Student: The target is a DUF7147 domain-containing protein from Bacillaceae, possibly just one domain of it. The site is a largely helical patch near its C-terminus, with adjoining loops, and the design is a 64-residue minibinder.

Target sequence: MIQRLIELGDGYADIYELCELAKKMPERVIHFVSLRTEKNGRKVTSPAIIMSPSTQGNFQPIYICMEGVPDPESGESKRYELFKKIASEQEHEIKSLIVKSSAEFHEKTLYFQYLIGIFQMNRLIKIH

Starting binder: SRIEKVRKFAKDMLEEQLGILEEHYKEGEISKEEYEELREYAKNNVKEPKEEEIEKIEEEEAAQ

A model of the two together, with the target as the first chain:
């Protein structure tokens, strides 16, 4: 089975797309994740959802909003509050992880490999 | 060089993964057996490029 990080959209609308996906298929969401990092001295977080493996069993989707929103510790964000509301309605805690910024990586595929390893070591996805 | 960047990437990624596991173990979140299993997995899956891969990269750089 292959884990695949799937970037949702560009810019502002991506977190709304993530939340709609989680609402549409609540039985398939196994983790709500907040990827916390720092950009230009500001704390930001990138929401993500880890889905159950496909019924055919050949891959496990992980949807991520790469744009990021202000970290809840540095200020309020309506987009983050929506993400939090959806997680709460589905009785999920948001798993917070401190991660390197994507800007530290020369290629996006290396950043995705990095994130998969972080998820594995935090036991949010299986190592098989 | 590109090869040095790939080697540094693998080394840095492994160090970070092992650090995460050690903290989980120290905090009692995983057993010694889980720690050792995940540690061995990380070592085997975050590897420096093989010699064949290095030769291929060097050939591509030389062909510029």
């Amino acid at each position: 089975m292959i884990q695949r990080l799937i970037e949702l959209g560009d810019g502002y609308a991506d977190i709304y797309e993530l939340c709609e996906l989680a609402k549409k298929m609540p039985e398939r969401v196994i983790h709500f994740v907040s990827l916390r990092t720092e950009k230009n001295g500001r704390k930001v977080t990138s929401p993500a959802i880890i889905m159950s493996p496909s019924t055919q069993g050949n891959f496990q989707p992980i949807y991520i909003c790469m744009e990021g929103v202000p970290d809840p510790e540095s200020g309020e964000s309506k987009r983050y509050e929506l993400f939090k509301k959806i997680a709460s309605e589905q009785e999920h805690e948001i798993k917070s992880l401190i991660v390197k910024s994507s800007a530290e990586f020369h290629e996006k595929t290396l950043y995705f490999q990095y994130l998969i390893g972080i998820f594995q070591m935090n036991r949010l996805i299986k190592i098989h | 060089s590109r090869i040095e960047k790939v080697r540094k990437f693998a080394k840095d990624m492994l160090e970070e993964q092992l650090g995460i596991l050690e903290e989980h173990y120290k905090e009692g979140e995983i057993s010694k057996e889980e720690y050792e299993e995940l540690r061995e997995y990380a070592k085997n899956n975050v590897k420096e490029p093989k010699e064949e891969e290095i030769e291929k990269i060097e050939e591509e750089e030389a062909a510029q």

How do they meet?

Tutor: The structures here are computed, and every effect on binding is a prediction rather than a measurement. The binder's first helix lays F9, M13, E16, Q17, I20, L21 and H24 along a target surface that includes F105, L110, Y114, I118, M121 and N122. The binder's loop passes target R123, and its second helix reaches target Q120, M121 and I127.

Student: What happens with P49I, in the binder's second helix?

Tutor: P49 has no stable contact with the target. With isoleucine, predicted affinity rises sharply, and this variant becomes the working design. I49 rests against target Q113. Binder E29 gains a salt bridge to target R123, and binder E53 meets target L110, though close to the like-charged E107. Binder E16 loses its salt bridge to target K100. Removing proline probably steadies the helix, while isoleucine adds packing surface.

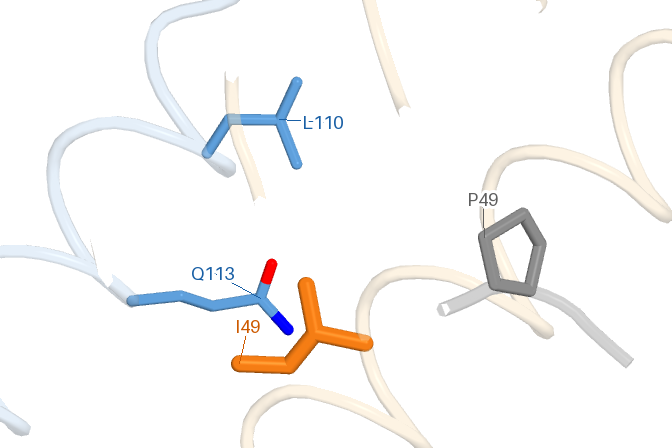
P49I near target L110 and Q113, with the old binder overlaid on the new pose, the old side chain gray, the new one orange and target residues blue. Only one of the repeated predictions is pictured each time, with dashes for its possible hydrogen bonds; the text follows the consensus of the predictions, so the two can differ.

Student: In the first helix, binder E16 hydrogen-bonds to target Y114 and lies against both Y114 and I118. What does E16H do?

Tutor: The predicted effect is strongly negative. Histidine keeps those same contacts, while binder E29 gains a backbone hydrogen bond to target R123 and binder E37 leaves target I127. These changes don't readily explain so large a drop.

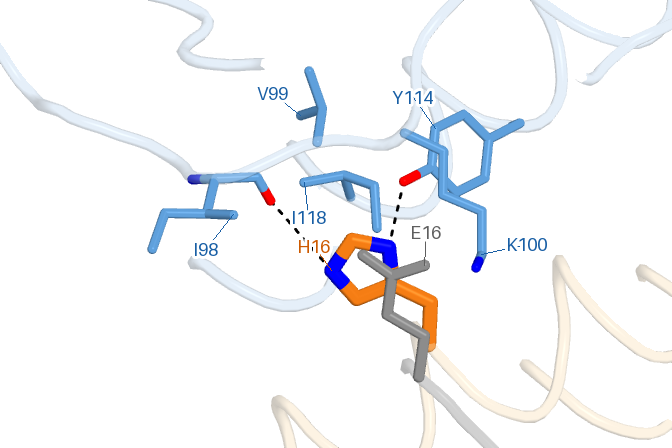
E16H beside target I98, V99, K100, Y114 and I118.

Student: And E16D, which shortens the acid facing target Y114 and I118?

Tutor: That mutation is expected to reduce affinity. D16 keeps the Y114 hydrogen bond and forms a salt bridge with target K100, but no longer touches I118. Binder E29 and E37 shift as they do with histidine. Charge alone seems insufficient here, and glutamate's reach may matter too.

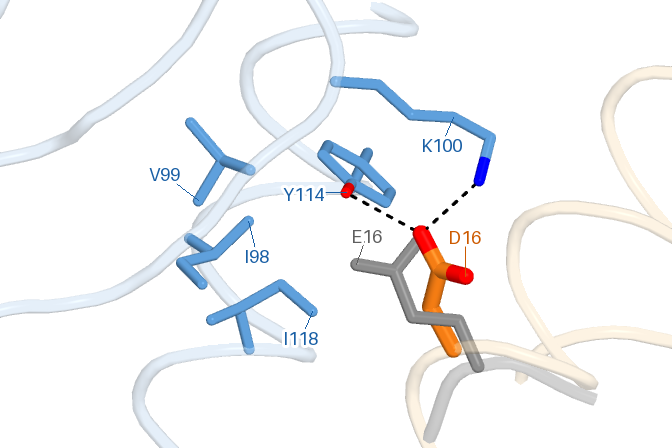
E16D with target I98, V99, K100, Y114 and I118.

Student: Further along that helix, H24 hydrogen-bonds to target N122. How does H24N fare?

Tutor: Predicted affinity falls steeply. The asparagine bonds to the backbone of target M121 instead of to N122. Histidine's longer side chain and ring may fit this polar spot in a way that a small amide cannot.

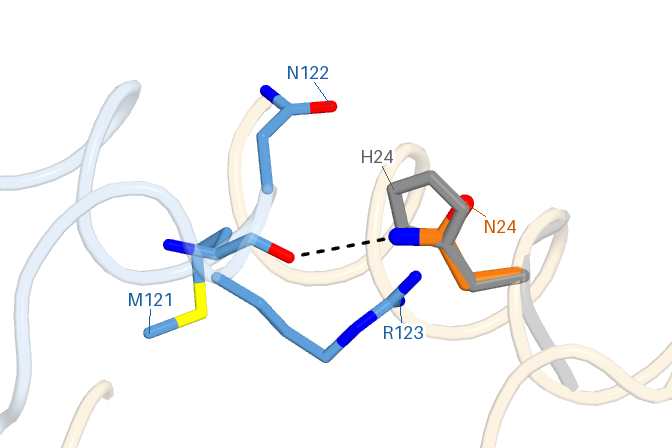
H24N near target M121, N122 and R123.

Student: What about E37D in the second helix, where the glutamate leans on target I127?

Tutor: The predicted effect is negative. D37 makes no lasting contact with the target, probably because it is a methylene shorter and cannot span the gap to the target's tail.

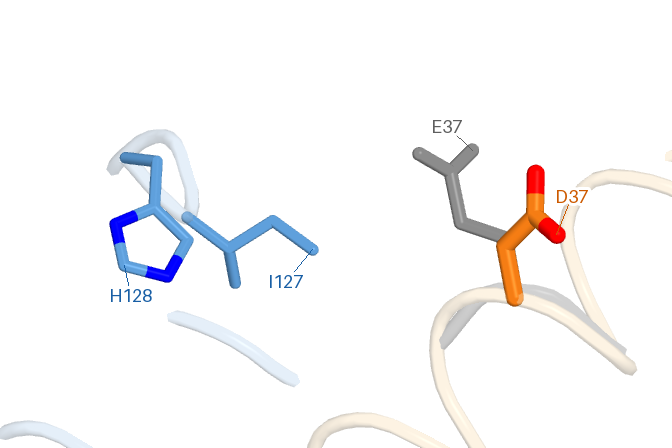
E37D alongside target I127 and H128.

Student: The binder's loop residue E29 has a salt bridge to target R123. What comes of E29T?

Tutor: Predicted affinity is essentially unchanged, so the working design keeps E29. T29 makes a backbone hydrogen bond with R123, and binder E37 gains a hydrogen bond to target H128. Either these offset the missing salt bridge, or the bridge contributes little.

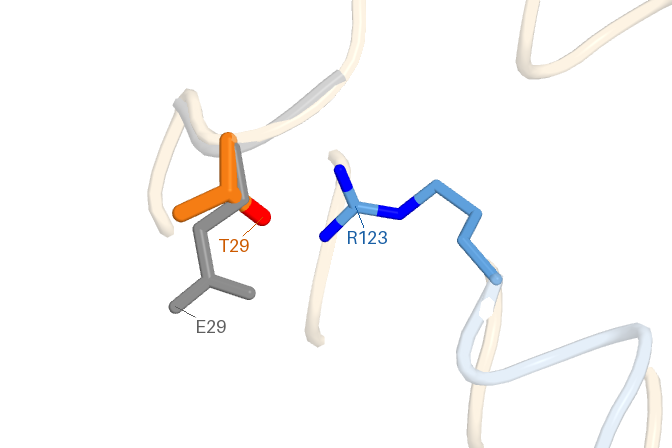
E29T next to target R123.

Student: L38, in the second helix, sits against target I127. How does its isomer do, in L38I?

Tutor: It is expected to reduce affinity. I38 touches target M121 as well as I127, and binder H24 and E29 gain hydrogen bonds. However, binder L21 loses M121, binder E37 loses I127, and binder E60 approaches the like-charged target E107. Branching nearer the backbone may disturb how the two helices settle on the site.

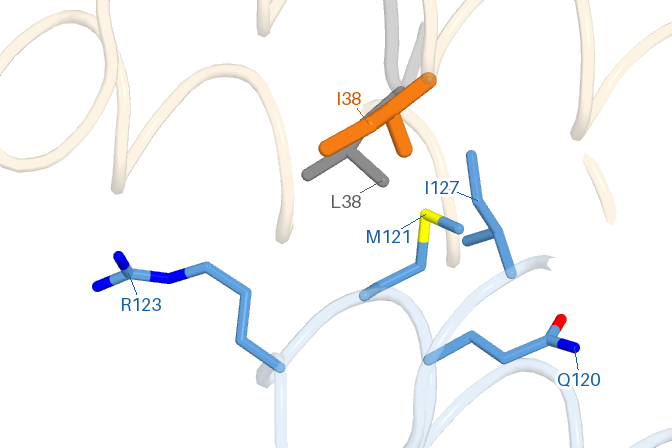
L38I among target Q120, M121, R123 and I127.

Student: Back in the first helix, I20 contacts target M121. What is the result of I20S?

Tutor: A large fall in predicted affinity. The binder cannot be placed reliably on the target, so there are no new contacts to describe. A small polar serine presumably leaves this hydrophobic patch poorly covered.

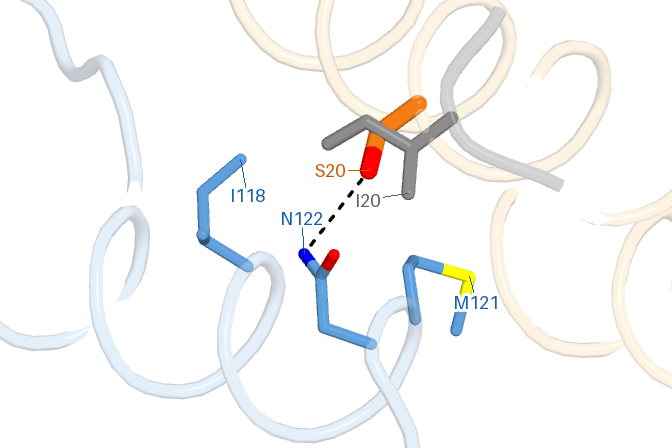
I20S with target I118, M121 and N122.

Student: Suppose valine takes that place against target M121, as I20V?

Tutor: Here the predicted effect is negative. V20 still touches M121, and binder L38 now does too, so no missing contact accounts for it. With a carbon fewer, valine may fill the space less completely.

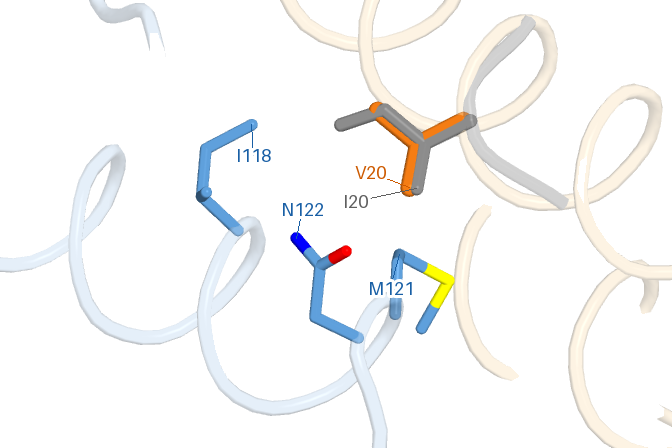
I20V beside target I118, M121 and N122.

Student: Earlier in that helix, F9 lies against target F105 and L110. What does F9E do?

Tutor: It is expected to enhance affinity, and it joins P49I in the working design. E9 stays against F105 and hydrogen-bonds to both the backbone and side chain of target H106. Binder R2 also gains a salt bridge to target E107, binder K5 meets H106, and binder M13 picks up L110. Glutamate likely suits this loop because its methylenes can pack while its carboxylate accepts hydrogen bonds.

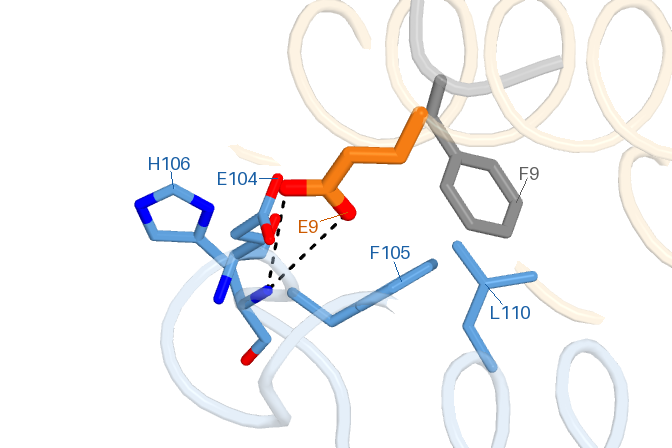
F9E near target E104, F105, H106 and L110.

Student: E34, in the binder's second helix, only grazes target R123. What about E34F?

Tutor: Predicted affinity falls a long way, and the modelled complex has no dependable arrangement. So faint an original contact doesn't explain this. Glutamate might help through its charge near R123, or by supporting the binder's own fold.

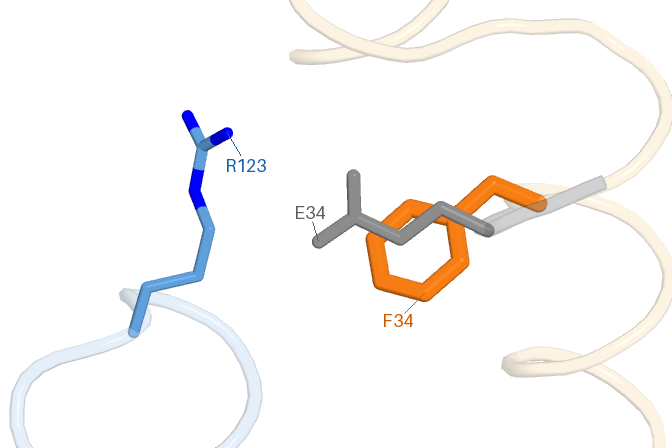
E34F with target R123.

Student: How does K5H turn out, given that this first-helix lysine rests on target H106?

Tutor: The predicted effect is neutral, and K5 stays. Histidine rests on H106 as well, which suggests that this contact doesn't specifically need lysine.

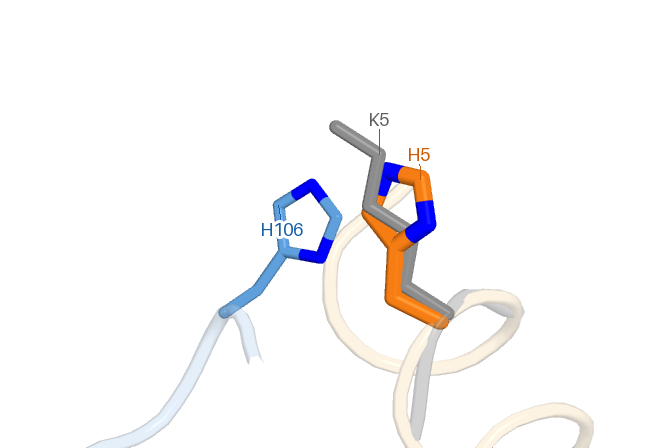
K5H next to target H106.

Student: Near the start of the binder, R2 forms that salt bridge with target E107. What happens with R2N?

Tutor: Predicted affinity holds about level, so R2 is retained. N2 merely brushes target H106. Binder E9 adds packing against H106 and L110, while binder E53 loses target T109 and L110, and binder I57 loses E107. The gains and losses may roughly cancel.

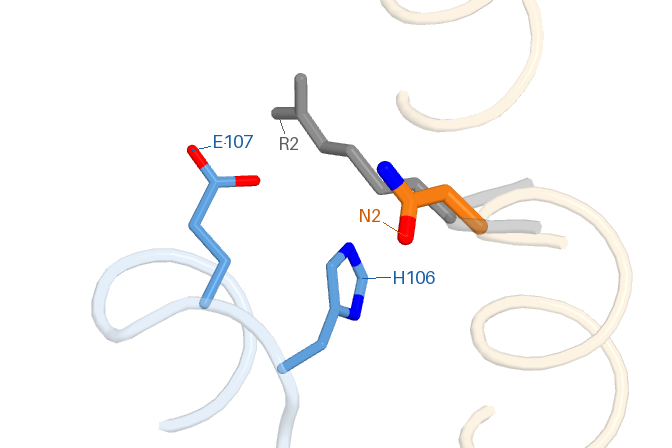
R2N near target H106 and E107.

Student: What if binder E16, with its hydrogen bond to target Y114 and its packing on Y114 and I118, becomes nonpolar through E16V?

Tutor: Predicted affinity falls. Valine keeps the packing but cannot make the hydrogen bond. Binder I20 gains target I118 and binder E53 gains packing on target E107, but binder H24 loses its bond to N122, and binder I30 and Y41 lose packing on R123 and Q120, respectively. Both the missing polar tip and these more distant losses could contribute.

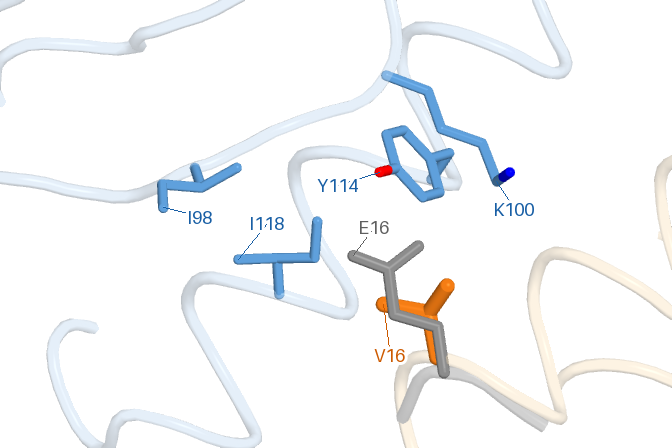
E16V beside target I98, K100, Y114 and I118.

Student: In the binder's loop, I30 lies against target R123. And with I30Q?

Tutor: No real change in affinity is expected, and the working design keeps isoleucine. Q30 also lies against R123, although binder H24 loses its hydrogen bond to the backbone of target M121. This contact apparently tolerates a polar side chain.

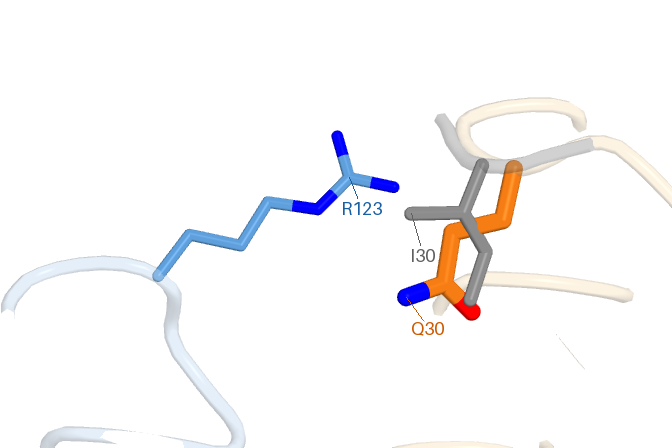
I30Q alongside target R123.

Student: What does I20M do where the binder's isoleucine meets target M121?

Tutor: It leaves predicted affinity about the same, so I20 remains. Methionine contacts target I118 instead, and binder H24 again loses its bond to the M121 backbone. Taken with serine and valine, this suggests that the position needs enough hydrophobic bulk, with some freedom of shape.

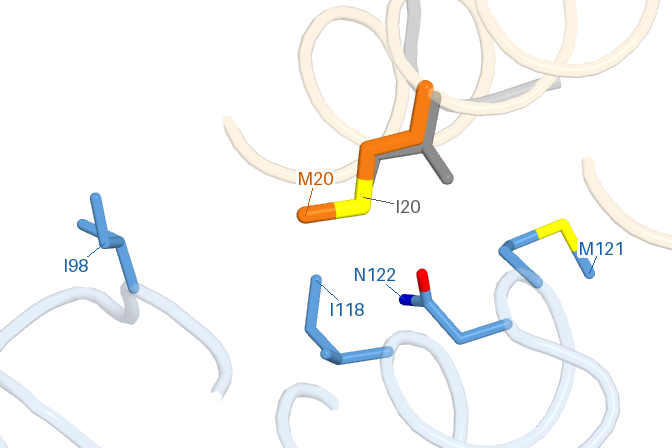
I20M among target I98, I118, M121 and N122.

Student: In the working design, E37 now hydrogen-bonds to target H128. How does E37Y fare?

Tutor: Its predicted effect is negative. Despite its size, tyrosine finds no consistent partner on the target. Since aspartate also loses contact, glutamate's combination of length and flexibility may be what suits the target's tail.

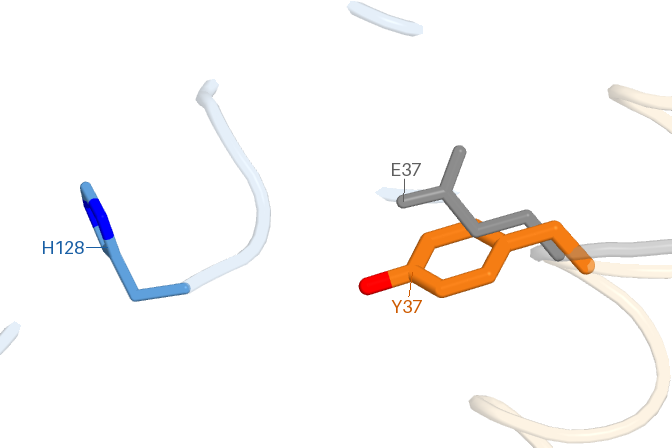
E37Y with target H128.

Student: And E16Y, putting an aromatic ring where the glutamate bonds to target Y114 and touches Y114 and I118?

Tutor: This variant is expected to reduce affinity. Y16 lies against target K100, Y114 and I118, but hydrogen-bonds to the backbone of target I98 instead of to Y114. Binder I20 gains I118, and binder E53 shifts its packing from target L110 to E107. The added contacts apparently don't replace glutamate's particular fit.

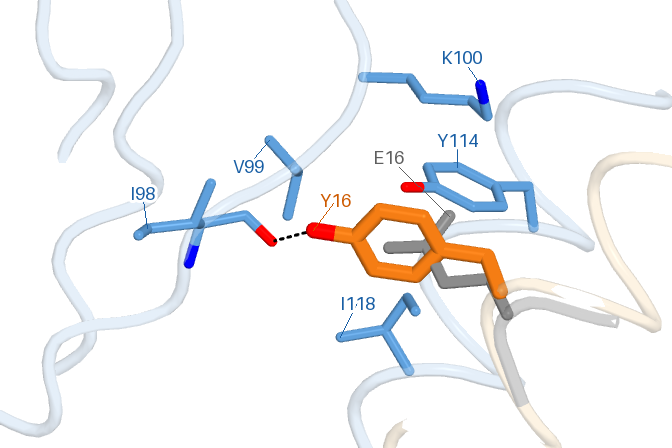
E16Y near target I98, K100, Y114 and I118.

Student: Which design comes out best overall?

Tutor: The one carrying P49I and F9E. Its predicted affinity is far above that of the starting binder, and its interface is modelled with confidence.

Final binder: SRIEKVRKEAKDMLEEQLGILEEHYKEGEISKEEYEELREYAKNNVKEIKEEEIEKIEEEEAAQ

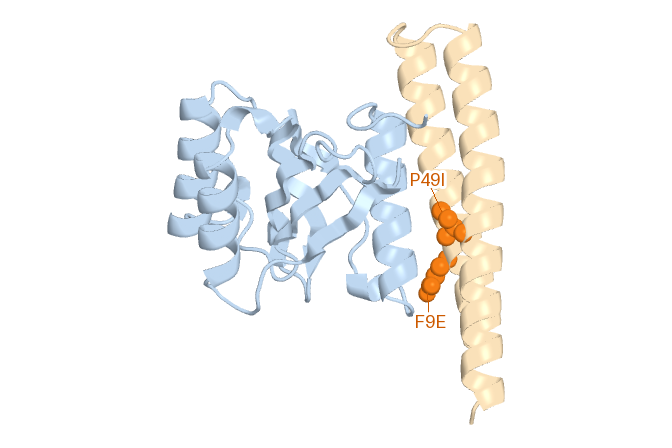
The whole final complex, with the target pale blue, the binder pale orange and the side chains changed by F9E and P49I as orange spheres.

Student: So what does this target want from a binder?

Tutor: The predictions favor a first helix that covers target L110, Y114, I118 and M121, with well-placed polar groups alongside. On the binder, that means a sizeable hydrophobic residue at 20, either isoleucine or methionine, with glutamate at 9 for target H106, glutamate at 16 for Y114 and I118, and histidine at 24 for N122. In the second helix, they favor isoleucine over proline at 49, leucine at 38, and glutamate at 34 and 37. Binder M13, Q17, L21 and Y41 also line the interface, but no variant tests them, while positions 2, 5, 29 and 30 each tolerate the substitution tried.

They argue against shrinking binder residues 20, 24 or 37, putting an aromatic ring at 34 or 37, moving the branch at 38, or replacing E16, even with a side chain that keeps its charge or its contacts.